Q: What is the target, and which minibinder do we start from? The target sequence is: MDYERLPSTWVIEEARAFLRAAQILEQGASNGDFHLYWPAVMNSALVSELLLKSFLVEADPRFPRSEYDPEGHLRLVAGLPGNRHGLMDLYNAIPIELANQLRETSERLAPGFQLEKWITASSKLFVGTRYPYEANSVQAVDLDVLKLAPHLDQVLEEMTRQPVSARL
The 71-residue starting binder is: MEEEDDDDDDDLFDYEEMLEFWKEWLKIVREKKKKNGSDSDNYEEILEALEEVIELLEELMKRFGDRDEDE
A: The target is a HEPN domain-containing protein, and the sequence may be just one domain of it. The site is mostly a helical surface with a greasy centre, including Phe18, Leu36, Trp38, Pro39, Met42 and Leu46. Charged residues such as Asp33, Glu49, Lys53 and Arg130 surround it, and a strand around Leu74 lies at one edge. The binder lays two helices and a short tail across it. Every structure and every verdict on binding here is computed, not measured in an experiment.

Q: How would you characterise the impact on the bound state of histidine in place of Asp14, glutamine in place of Trp25 and isoleucine in place of Leu60?
A: The bound state is predicted to be destabilised, so the starting design remains the best so far. In helix 1, Trp25 packs against the target's His35, Leu36, Trp38 and Pro39, while Gln25 keeps only Pro39. Losing that broad aromatic surface is a plausible cost. His14 gains a hydrogen bond to the target's Glu49, and Ile60, in helix 2, still packs on Trp10 and Leu50. The whole binder also shifts, so no single mutation can be blamed.

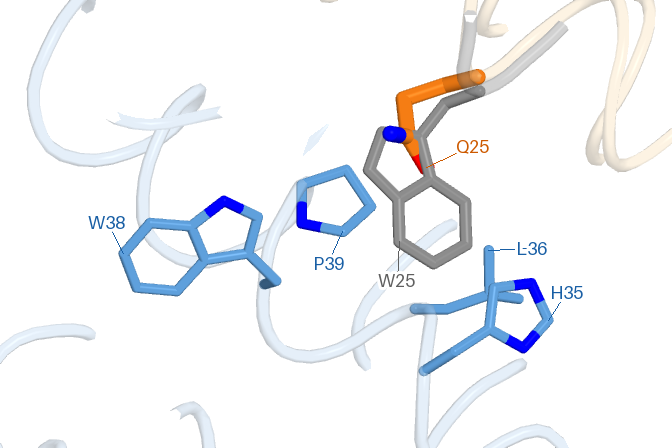
Glutamine in place of Trp25 near the target's His35, Leu36, Trp38 and Pro39, with the old side chain gray, the new one orange and the target blue. Here and below, any dashes link polar atoms that lie close in one sampled model; the text goes by what most predictions agree on, which may be fewer bonds.

Q: If you tried threonine in place of Asp8, proline in place of Lys32, tyrosine in place of Val53 and aspartate in place of Glu71, what outcome for binding would you anticipate?
A: A steep predicted decline, and the mutant is dropped. Lys32, in helix 1, forms a salt bridge with the target's Asp33. Proline has no charge to offer there, which may be part of the loss. Tyr53, in helix 2, keeps Val53's contact with Phe18 and adds Asn43 and Leu46, yet the binder's Phe21 loses Trp38 and Pro39. Asp71 gains a salt bridge with Arg62, and position 8 touches nothing before or after.

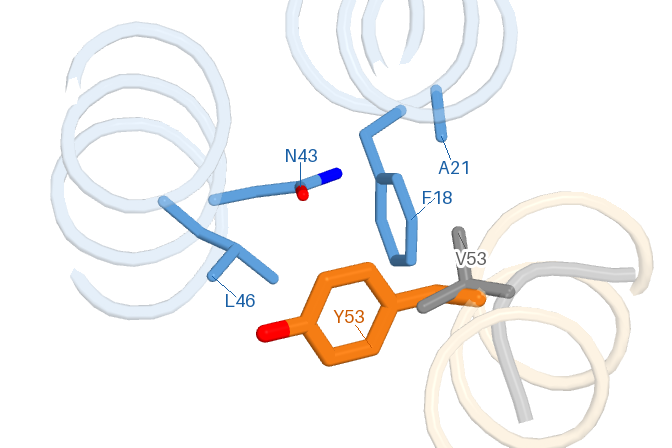
Tyrosine in place of Val53, with the target's Phe18, Ala21, Asn43 and Leu46.

Q: Before I put this mutant on the order sheet, tell me: do leucine in place of Asp8, alanine in place of Ile46, glycine in place of Leu56 and alanine in place of Asp70 hurt binding to the target?
A: No, the mutant is predicted to be essentially neutral, and the best design so far stays as it is. In helix 2, Leu56 packs on the target's Ala17 and Phe18, whereas Gly56 only grazes Phe18. Position 46 makes light contact with Ile24, Leu25 and Leu36 either way. Leu8 just brushes Arg84, and Ala70 meets nothing. The contacts don't explain why losing the leucine at 56 costs so little.

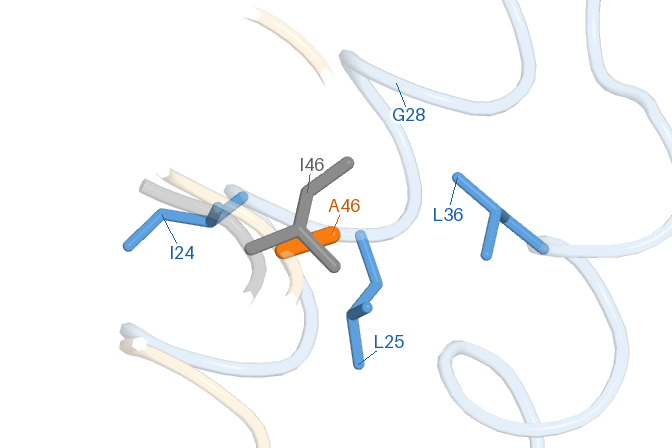
Alanine in place of Ile46, with the target's Ile24, Leu25, Gly28 and Leu36.

Q: Is the mutant with phenylalanine in place of both Tyr15 and Trp22, arginine in place of Val29 and glutamine in place of Leu57 worth pursuing for binding?
A: No, it is predicted to bind far worse, and it is set aside. The model settles on no clear arrangement, so only the old contacts can be read. In helix 1, Tyr15 hydrogen-bonds to the target's Glu49 and Lys53, Trp22 packs on Phe18, Met42, Asn43 and Leu46, and Val29 merely skims Leu36. Leu57, in helix 2, packs on Phe18. Phe15 has no hydroxyl to replace those hydrogen bonds, a possible contributor among four changes.

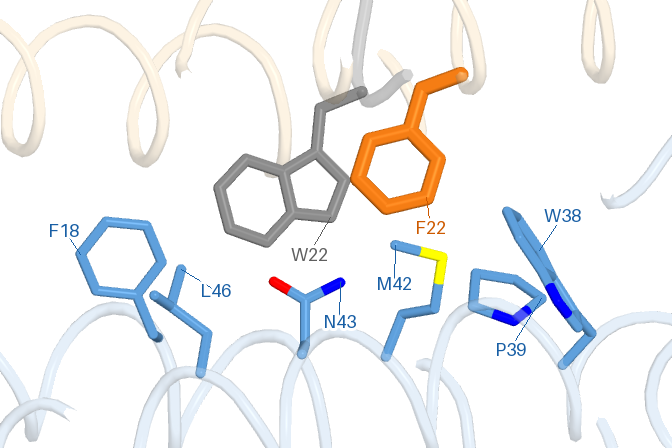
Phenylalanine in place of Trp22, with the target's Phe18, Trp38, Pro39, Met42, Asn43 and Leu46.

Q: How would binding to the target shift if the binder took on glycine in place of Asp9, glutamate in place of Tyr43, tyrosine in place of Val53 and glutamine in place of Asp66?
A: It would probably weaken a great deal, so nothing is carried forward. Tyr43, in helix 2, hydrogen-bonds to the target's Asp33. Glu43 loses that bond, perhaps because its negative charge is unwelcome near an aspartate. Tyr53 again reaches Asn43 and Leu46, but the binder's Trp22 gives up Phe18 and Leu46. In the tail, Asp66 loses its backbone hydrogen bond to Arg62. Position 9 has no contact in either design.

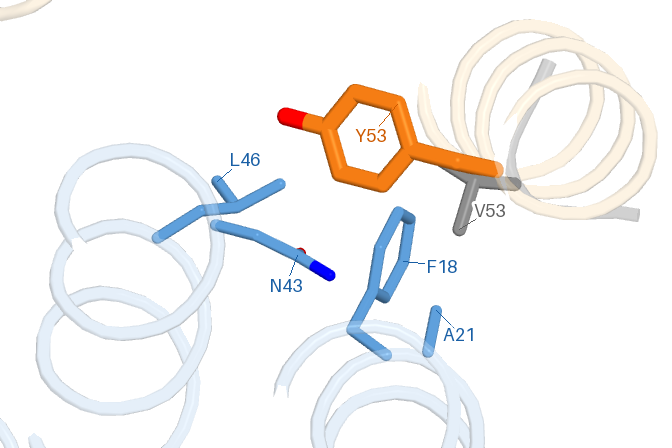
Tyrosine in place of Val53, with the target's Phe18, Ala21, Asn43 and Leu46.

Q: Assume tryptophan in place of Glu45, glycine in place of Ala49 and glutamate in place of Phe64 were introduced. Is binding to the target predicted to drop?
A: Yes, predicted to drop sharply, and the best design so far is unchanged. Again the model gives no trustworthy pose. Before the change, Glu45 and Ala49 in helix 2 pack on the target's Ile24, with Ala49 also on Ala21. Phe64, just past that helix, packs on Leu50, Lys53, Val57, Leu74, Arg75 and Leu76. A charged glutamate is probably a poor substitute in so greasy a spot, though the three mutations aren't separated.

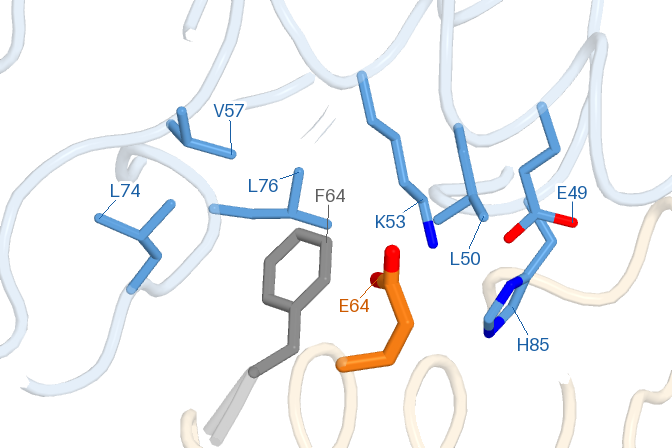
Glutamate in place of Phe64, laid onto the earlier design's pose, with the target's Glu49, Leu50, Lys53, Val57, Leu74, Leu76 and His85.

Q: How would you characterise the impact on the bound state of threonine in place of Asp10, tyrosine in place of Lys32 and valine in place of Arg63?
A: The bound state is predicted to be destabilised, and the mutant is not kept. Arg63, near the end of helix 2, packs on the target's Trp10 and His73, forms a salt bridge with Glu71 and hydrogen-bonds to the backbone of Gly72. Val63 retains only packing, on Trp10 and Leu74. Tyr32 loses the salt bridge with Asp33 and just grazes His35. Two lost charge pairs could account for the decline. Position 10 has only slight contacts throughout.

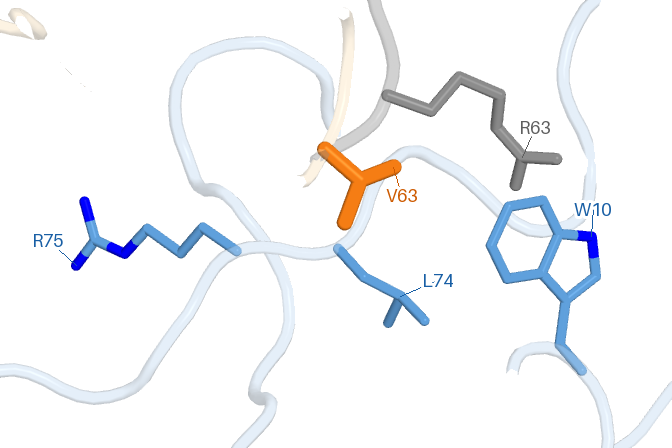
Valine in place of Arg63, with the old binder laid onto the new pose and the target's Trp10, Leu74 and Arg75.

Q: If you tried lysine in place of Met18, phenylalanine in place of Leu56 and serine in place of Asp70, what outcome for binding would you anticipate?
A: Essentially no change is predicted, so the best design so far stands. In helix 1, Met18 packs on the target's Met42 and Leu46. Lys18 keeps Leu46 and swaps Met42 for a salt bridge with Glu49, a trade that may roughly balance. Phe56 packs on Ala17 and Phe18 just as Leu56 does, and Ser70 makes no contact.

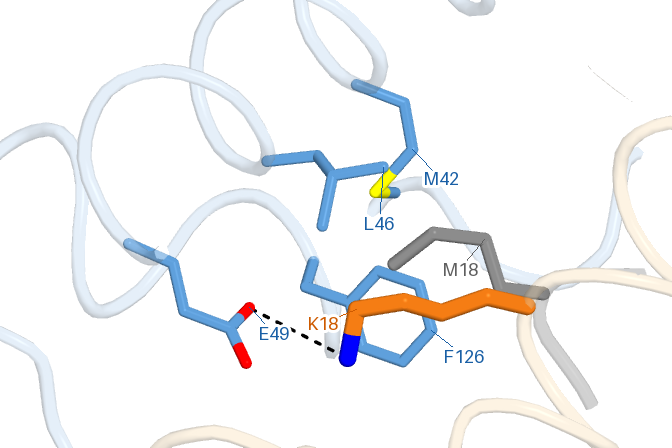
Lysine in place of Met18, with the target's Met42, Leu46, Glu49 and Phe126.

Q: Before I put this one on the order sheet, tell me: do glutamine in place of Asp11, histidine in place of Asp14, aspartate in place of Glu17 and valine in place of Ile46 hurt binding to the target?
A: No, the mutant is predicted to help, and all four mutations carry forward in a new best design so far. In helix 1, Gln11 gains a hydrogen bond to the target's Lys53, and His14 gains one to Glu49 while packing on His85 and Phe126. Asp17 keeps the salt bridge with Arg130, and Val46, in helix 2, packs on Leu36. The added polar contacts may contribute, but His14 also appeared in the first, weaker mutant, so it can't be credited alone.

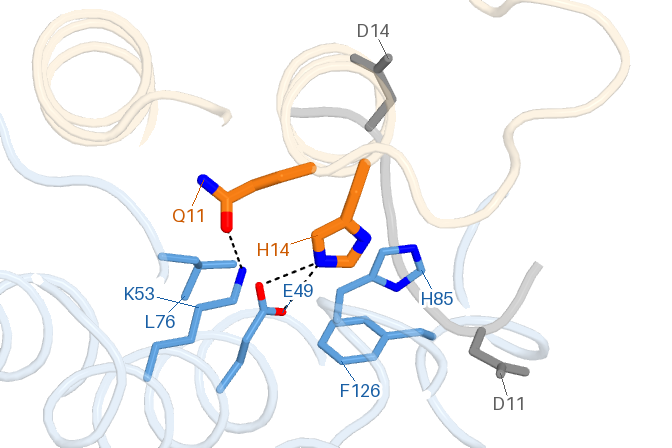
Glutamine in place of Asp11 and histidine in place of Asp14, with the old binder laid onto the new pose and the target's Glu49, Lys53, Leu76, His85 and Phe126.

Q: Is the mutant with valine in place of Phe21, glutamate in place of Leu57, leucine in place of Arg63 and asparagine in place of Arg67 worth pursuing for binding?
A: No, it is predicted to bind worse, and the previous design is kept. Phe21, in helix 1, packs on the target's Pro39, Met42, Arg130 and Pro132, but Val21 reaches only Met42. Glu57 barely meets Phe18, which Leu57 packs against. Leu63 loses the arginine's salt bridge with Asp69, and Asn67, in the tail, loses one with Glu58. The pose shifts as well, and the hydrogen bonds from Gln11 and His14 vanish. Weaker packing and fewer charge pairs fit the result without singling out a culprit.

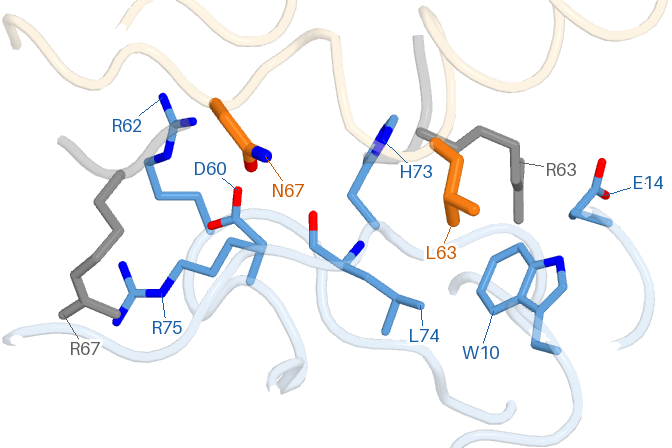
Leucine in place of Arg63 and asparagine in place of Arg67, with the target's Trp10, Glu14, Asp60, Arg62, His73, Leu74 and Arg75.

Q: How would binding to the target shift if the binder took on lysine in place of Leu50, isoleucine in place of Leu56 and glycine in place of Glu71?
A: It would likely weaken severely, so the mutant is discarded. No reliable pose emerges. In helix 2, Leu50 packs on the target's Leu25, and Leu56 on Ala17 and Phe18; Glu71 has no steady contact. A charged lysine facing Leu25 is a reasonable suspect, especially as position 56 tolerated glycine and phenylalanine in earlier mutants, but the mutations aren't isolated.

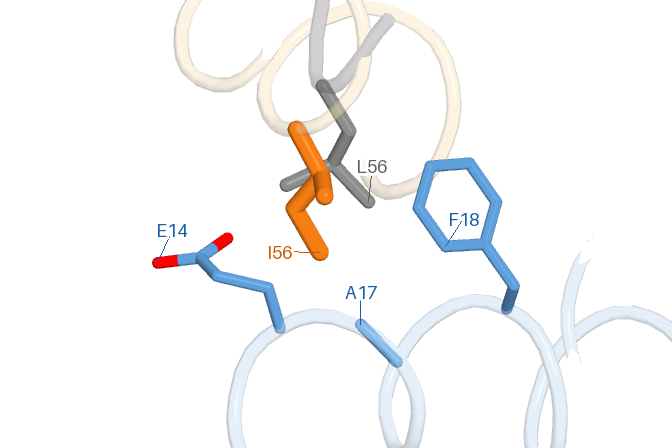
Isoleucine in place of Leu56, with the target's Glu14, Ala17 and Phe18.

Q: Assume glutamine in place of Asp8, glutamine in place of Tyr15 and leucine in place of Phe21 were introduced. Is binding to the target predicted to drop?
A: Yes, predicted to drop, and the best design so far holds. All three sit in helix 1. Gln15 makes none of Tyr15's hydrogen bonds to the target's Glu49 and Lys53. Leu21 keeps Met42 but loses Pro39, Arg130 and Pro132, perhaps because it lacks the phenylalanine's broad ring. Position 8 loses a backbone hydrogen bond to His85. The pose moves too, costing Gln11 and His14 their hydrogen bonds.

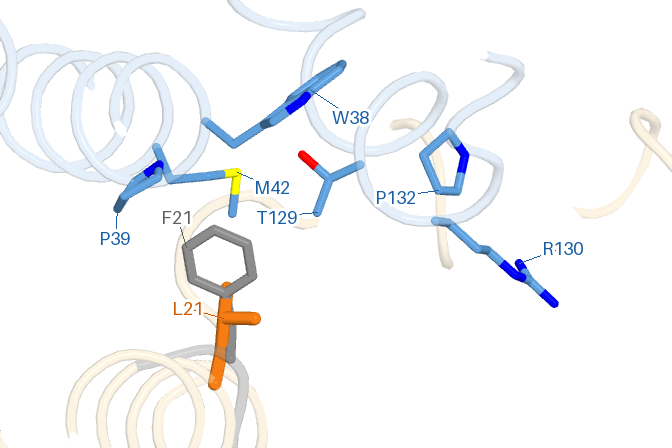
Leucine in place of Phe21, with the target's Trp38, Pro39, Met42, Thr129, Arg130 and Pro132.

Q: How would you characterise the impact on the bound state of valine in place of His14, phenylalanine in place of Ala49 and tyrosine in place of Arg63?
A: The bound state is predicted to be strongly destabilised, and none of this is kept. The new pose is too uncertain to read. What is at stake is His14's hydrogen bond to the target's Glu49, Ala49's packing on Ala21 and Ile24, and Arg63's salt bridge with Asp69. Tyrosine carries no positive charge to replace that last one, which may matter, though the mutations' effects can't be separated.

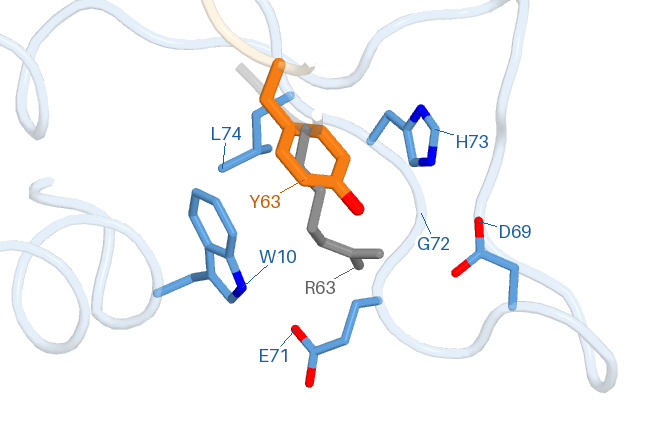
Tyrosine in place of Arg63, with the target's Trp10, Asp69, Glu71, Gly72, His73 and Leu74.

Q: If you tried glutamate in place of Asp17, methionine in place of Trp22, asparagine in place of Glu24 and arginine in place of Leu60, what outcome for binding would you anticipate?
A: A predicted decline, so the mutant goes no further. In helix 1, Glu17 loses the salt bridge with the target's Arg130, Met22 keeps Pro39 and Asn43 but not Met42, and Asn24 loses Tyr133. In helix 2, Arg60 exchanges packing on Trp10 and Leu50 for a salt bridge with Glu14. Since a glutamate at 17 did pair with Arg130 in the starting design, the shifted pose may be what breaks that contact.

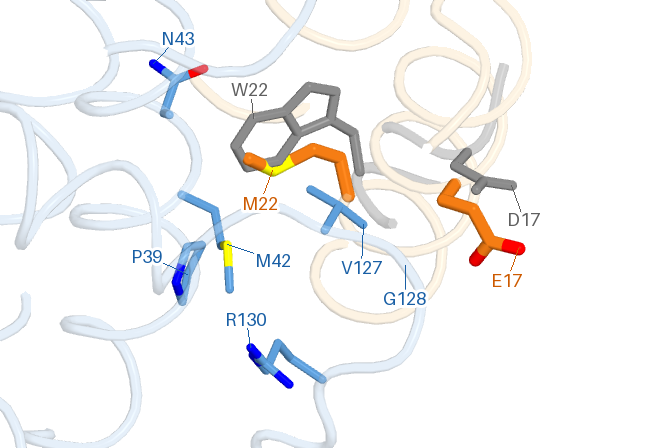
Methionine in place of Trp22 and glutamate in place of Asp17, with the target's Pro39, Met42, Asn43, Val127, Gly128 and Arg130.

Q: Before I put this mutant on the order sheet, tell me: do methionine in place of Asp7, isoleucine in place of Met18 and asparagine in place of Trp22 hurt binding to the target?
A: No, they are predicted to help together, and all three join the best design so far. In helix 1, Met7 now packs on the target's Arg84, and Ile18 holds the same Met42, Leu46 and Phe126 contacts as Met18. Asn22 trades packing on Pro39, Met42 and Asn43 for a hydrogen bond to Asn43, a sensible polar match. Phe21 also regains Trp38, while Gln11 loses its hydrogen bond to Lys53. Which mutation matters most is unresolved.

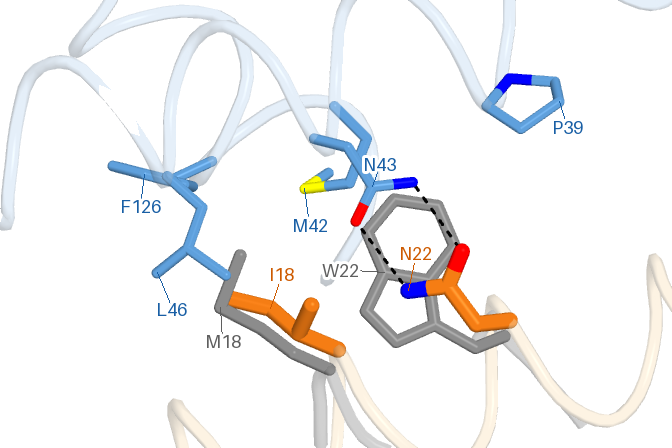
Isoleucine in place of Met18 and asparagine in place of Trp22, with the target's Pro39, Met42, Asn43, Leu46 and Phe126.

Q: Is the mutant with leucine in place of Gln11, aspartate in place of Glu52 and tyrosine in place of Leu57 worth pursuing for binding?
A: No, it is predicted to bind worse, and it is not adopted. Leu11, in helix 1, packs on the target's His85, where Gln11 only brushes Lys53. In helix 2, Tyr57 keeps Leu57's contacts with Phe18 and Leu46, and position 52 touches nothing. The one listed loss is Ile18's packing on Leu46, so the contacts barely explain the decline.

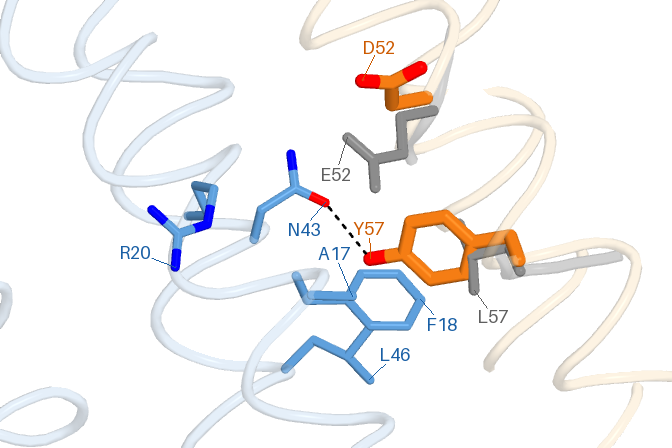
Tyrosine in place of Leu57 and aspartate in place of Glu52, with the target's Ala17, Phe18, Arg20, Asn43 and Leu46.

Q: How would binding to the target shift if the binder took on glutamate in place of Tyr15, methionine in place of Phe21, histidine in place of Arg63 and tryptophan in place of Gly65?
A: It would likely weaken, so the mutant is rejected. In helix 1, Tyr15 packs on the target's Leu46 and hydrogen-bonds to Lys53; Glu15 loses both and sits near Glu49, where like charges probably repel. Met21 keeps Pro39 and Met42 but not Trp38. His63 loses the salt bridge with Asp69 and only skims His73 and Leu74. In the tail, Trp65's backbone pairs with Leu76 instead of Leu74.

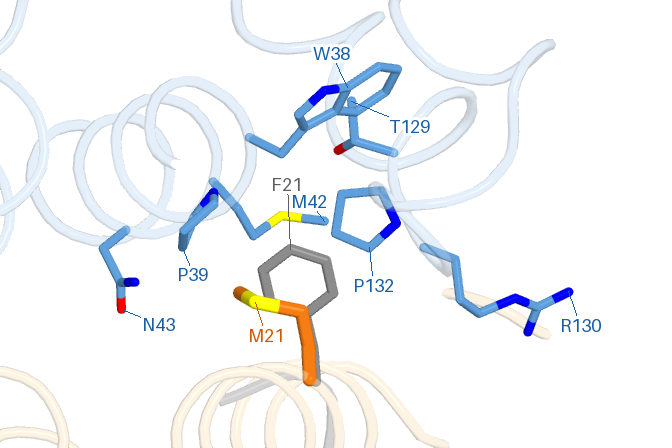
Methionine in place of Phe21, with the target's Trp38, Pro39, Met42, Asn43, Thr129, Arg130 and Pro132.

Q: Which design is the overall best, then?
A: The one carrying Met7, Gln11, His14, Asp17, Ile18, Asn22 and Val46, which is predicted to bind better than the starting design. Its sequence is: MEEEDDMDDDQLFHYEDILEFNKEWLKIVREKKKKNGSDSDNYEEVLEALEEVIELLEELMKRFGDRDEDE

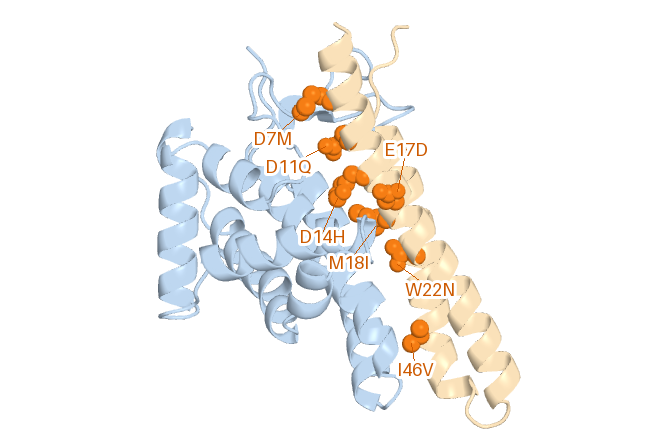
The whole final complex, with the target pale blue, the binder pale orange and the side chains that differ from the start shown as orange spheres.

Q: So what does this target want from a binder?
A: The predictions favor an aromatic face on helix 1. Phe21 and Trp25 cover the target's Trp38 and Pro39, and valine, leucine or methionine at 21, or glutamine at 25, appears only in weaker mutants. Position 22 is different: asparagine, paired with Asn43, sits in the best design, so a large ring isn't essential there.

Around that face, polar and charged side chains should match their partners. Tyr15 serves Lys53, Asp17 pairs with Arg130, Lys32 with Asp33, and Arg63 with Asp69. Phenylalanine, glutamine and glutamate at 15 all come with losses, as do all four uncharged or weakly charged replacements tried at 63. His14 looks useful beside Glu49, but it appears in both a weaker and a stronger mutant.

Helix 2 favors leucine at 50, 57 and 60 and a small alanine at 49, with Phe64 filling the greasy spot beyond. Avoid charge at 50, 57 or 64, and be wary of tyrosine at 53, present in two sharply weaker mutants. Position 56 is more forgiving, accepting glycine or phenylalanine. Nearly all of this comes from mutations made together, so treat each position as a strong hint, not an isolated effect.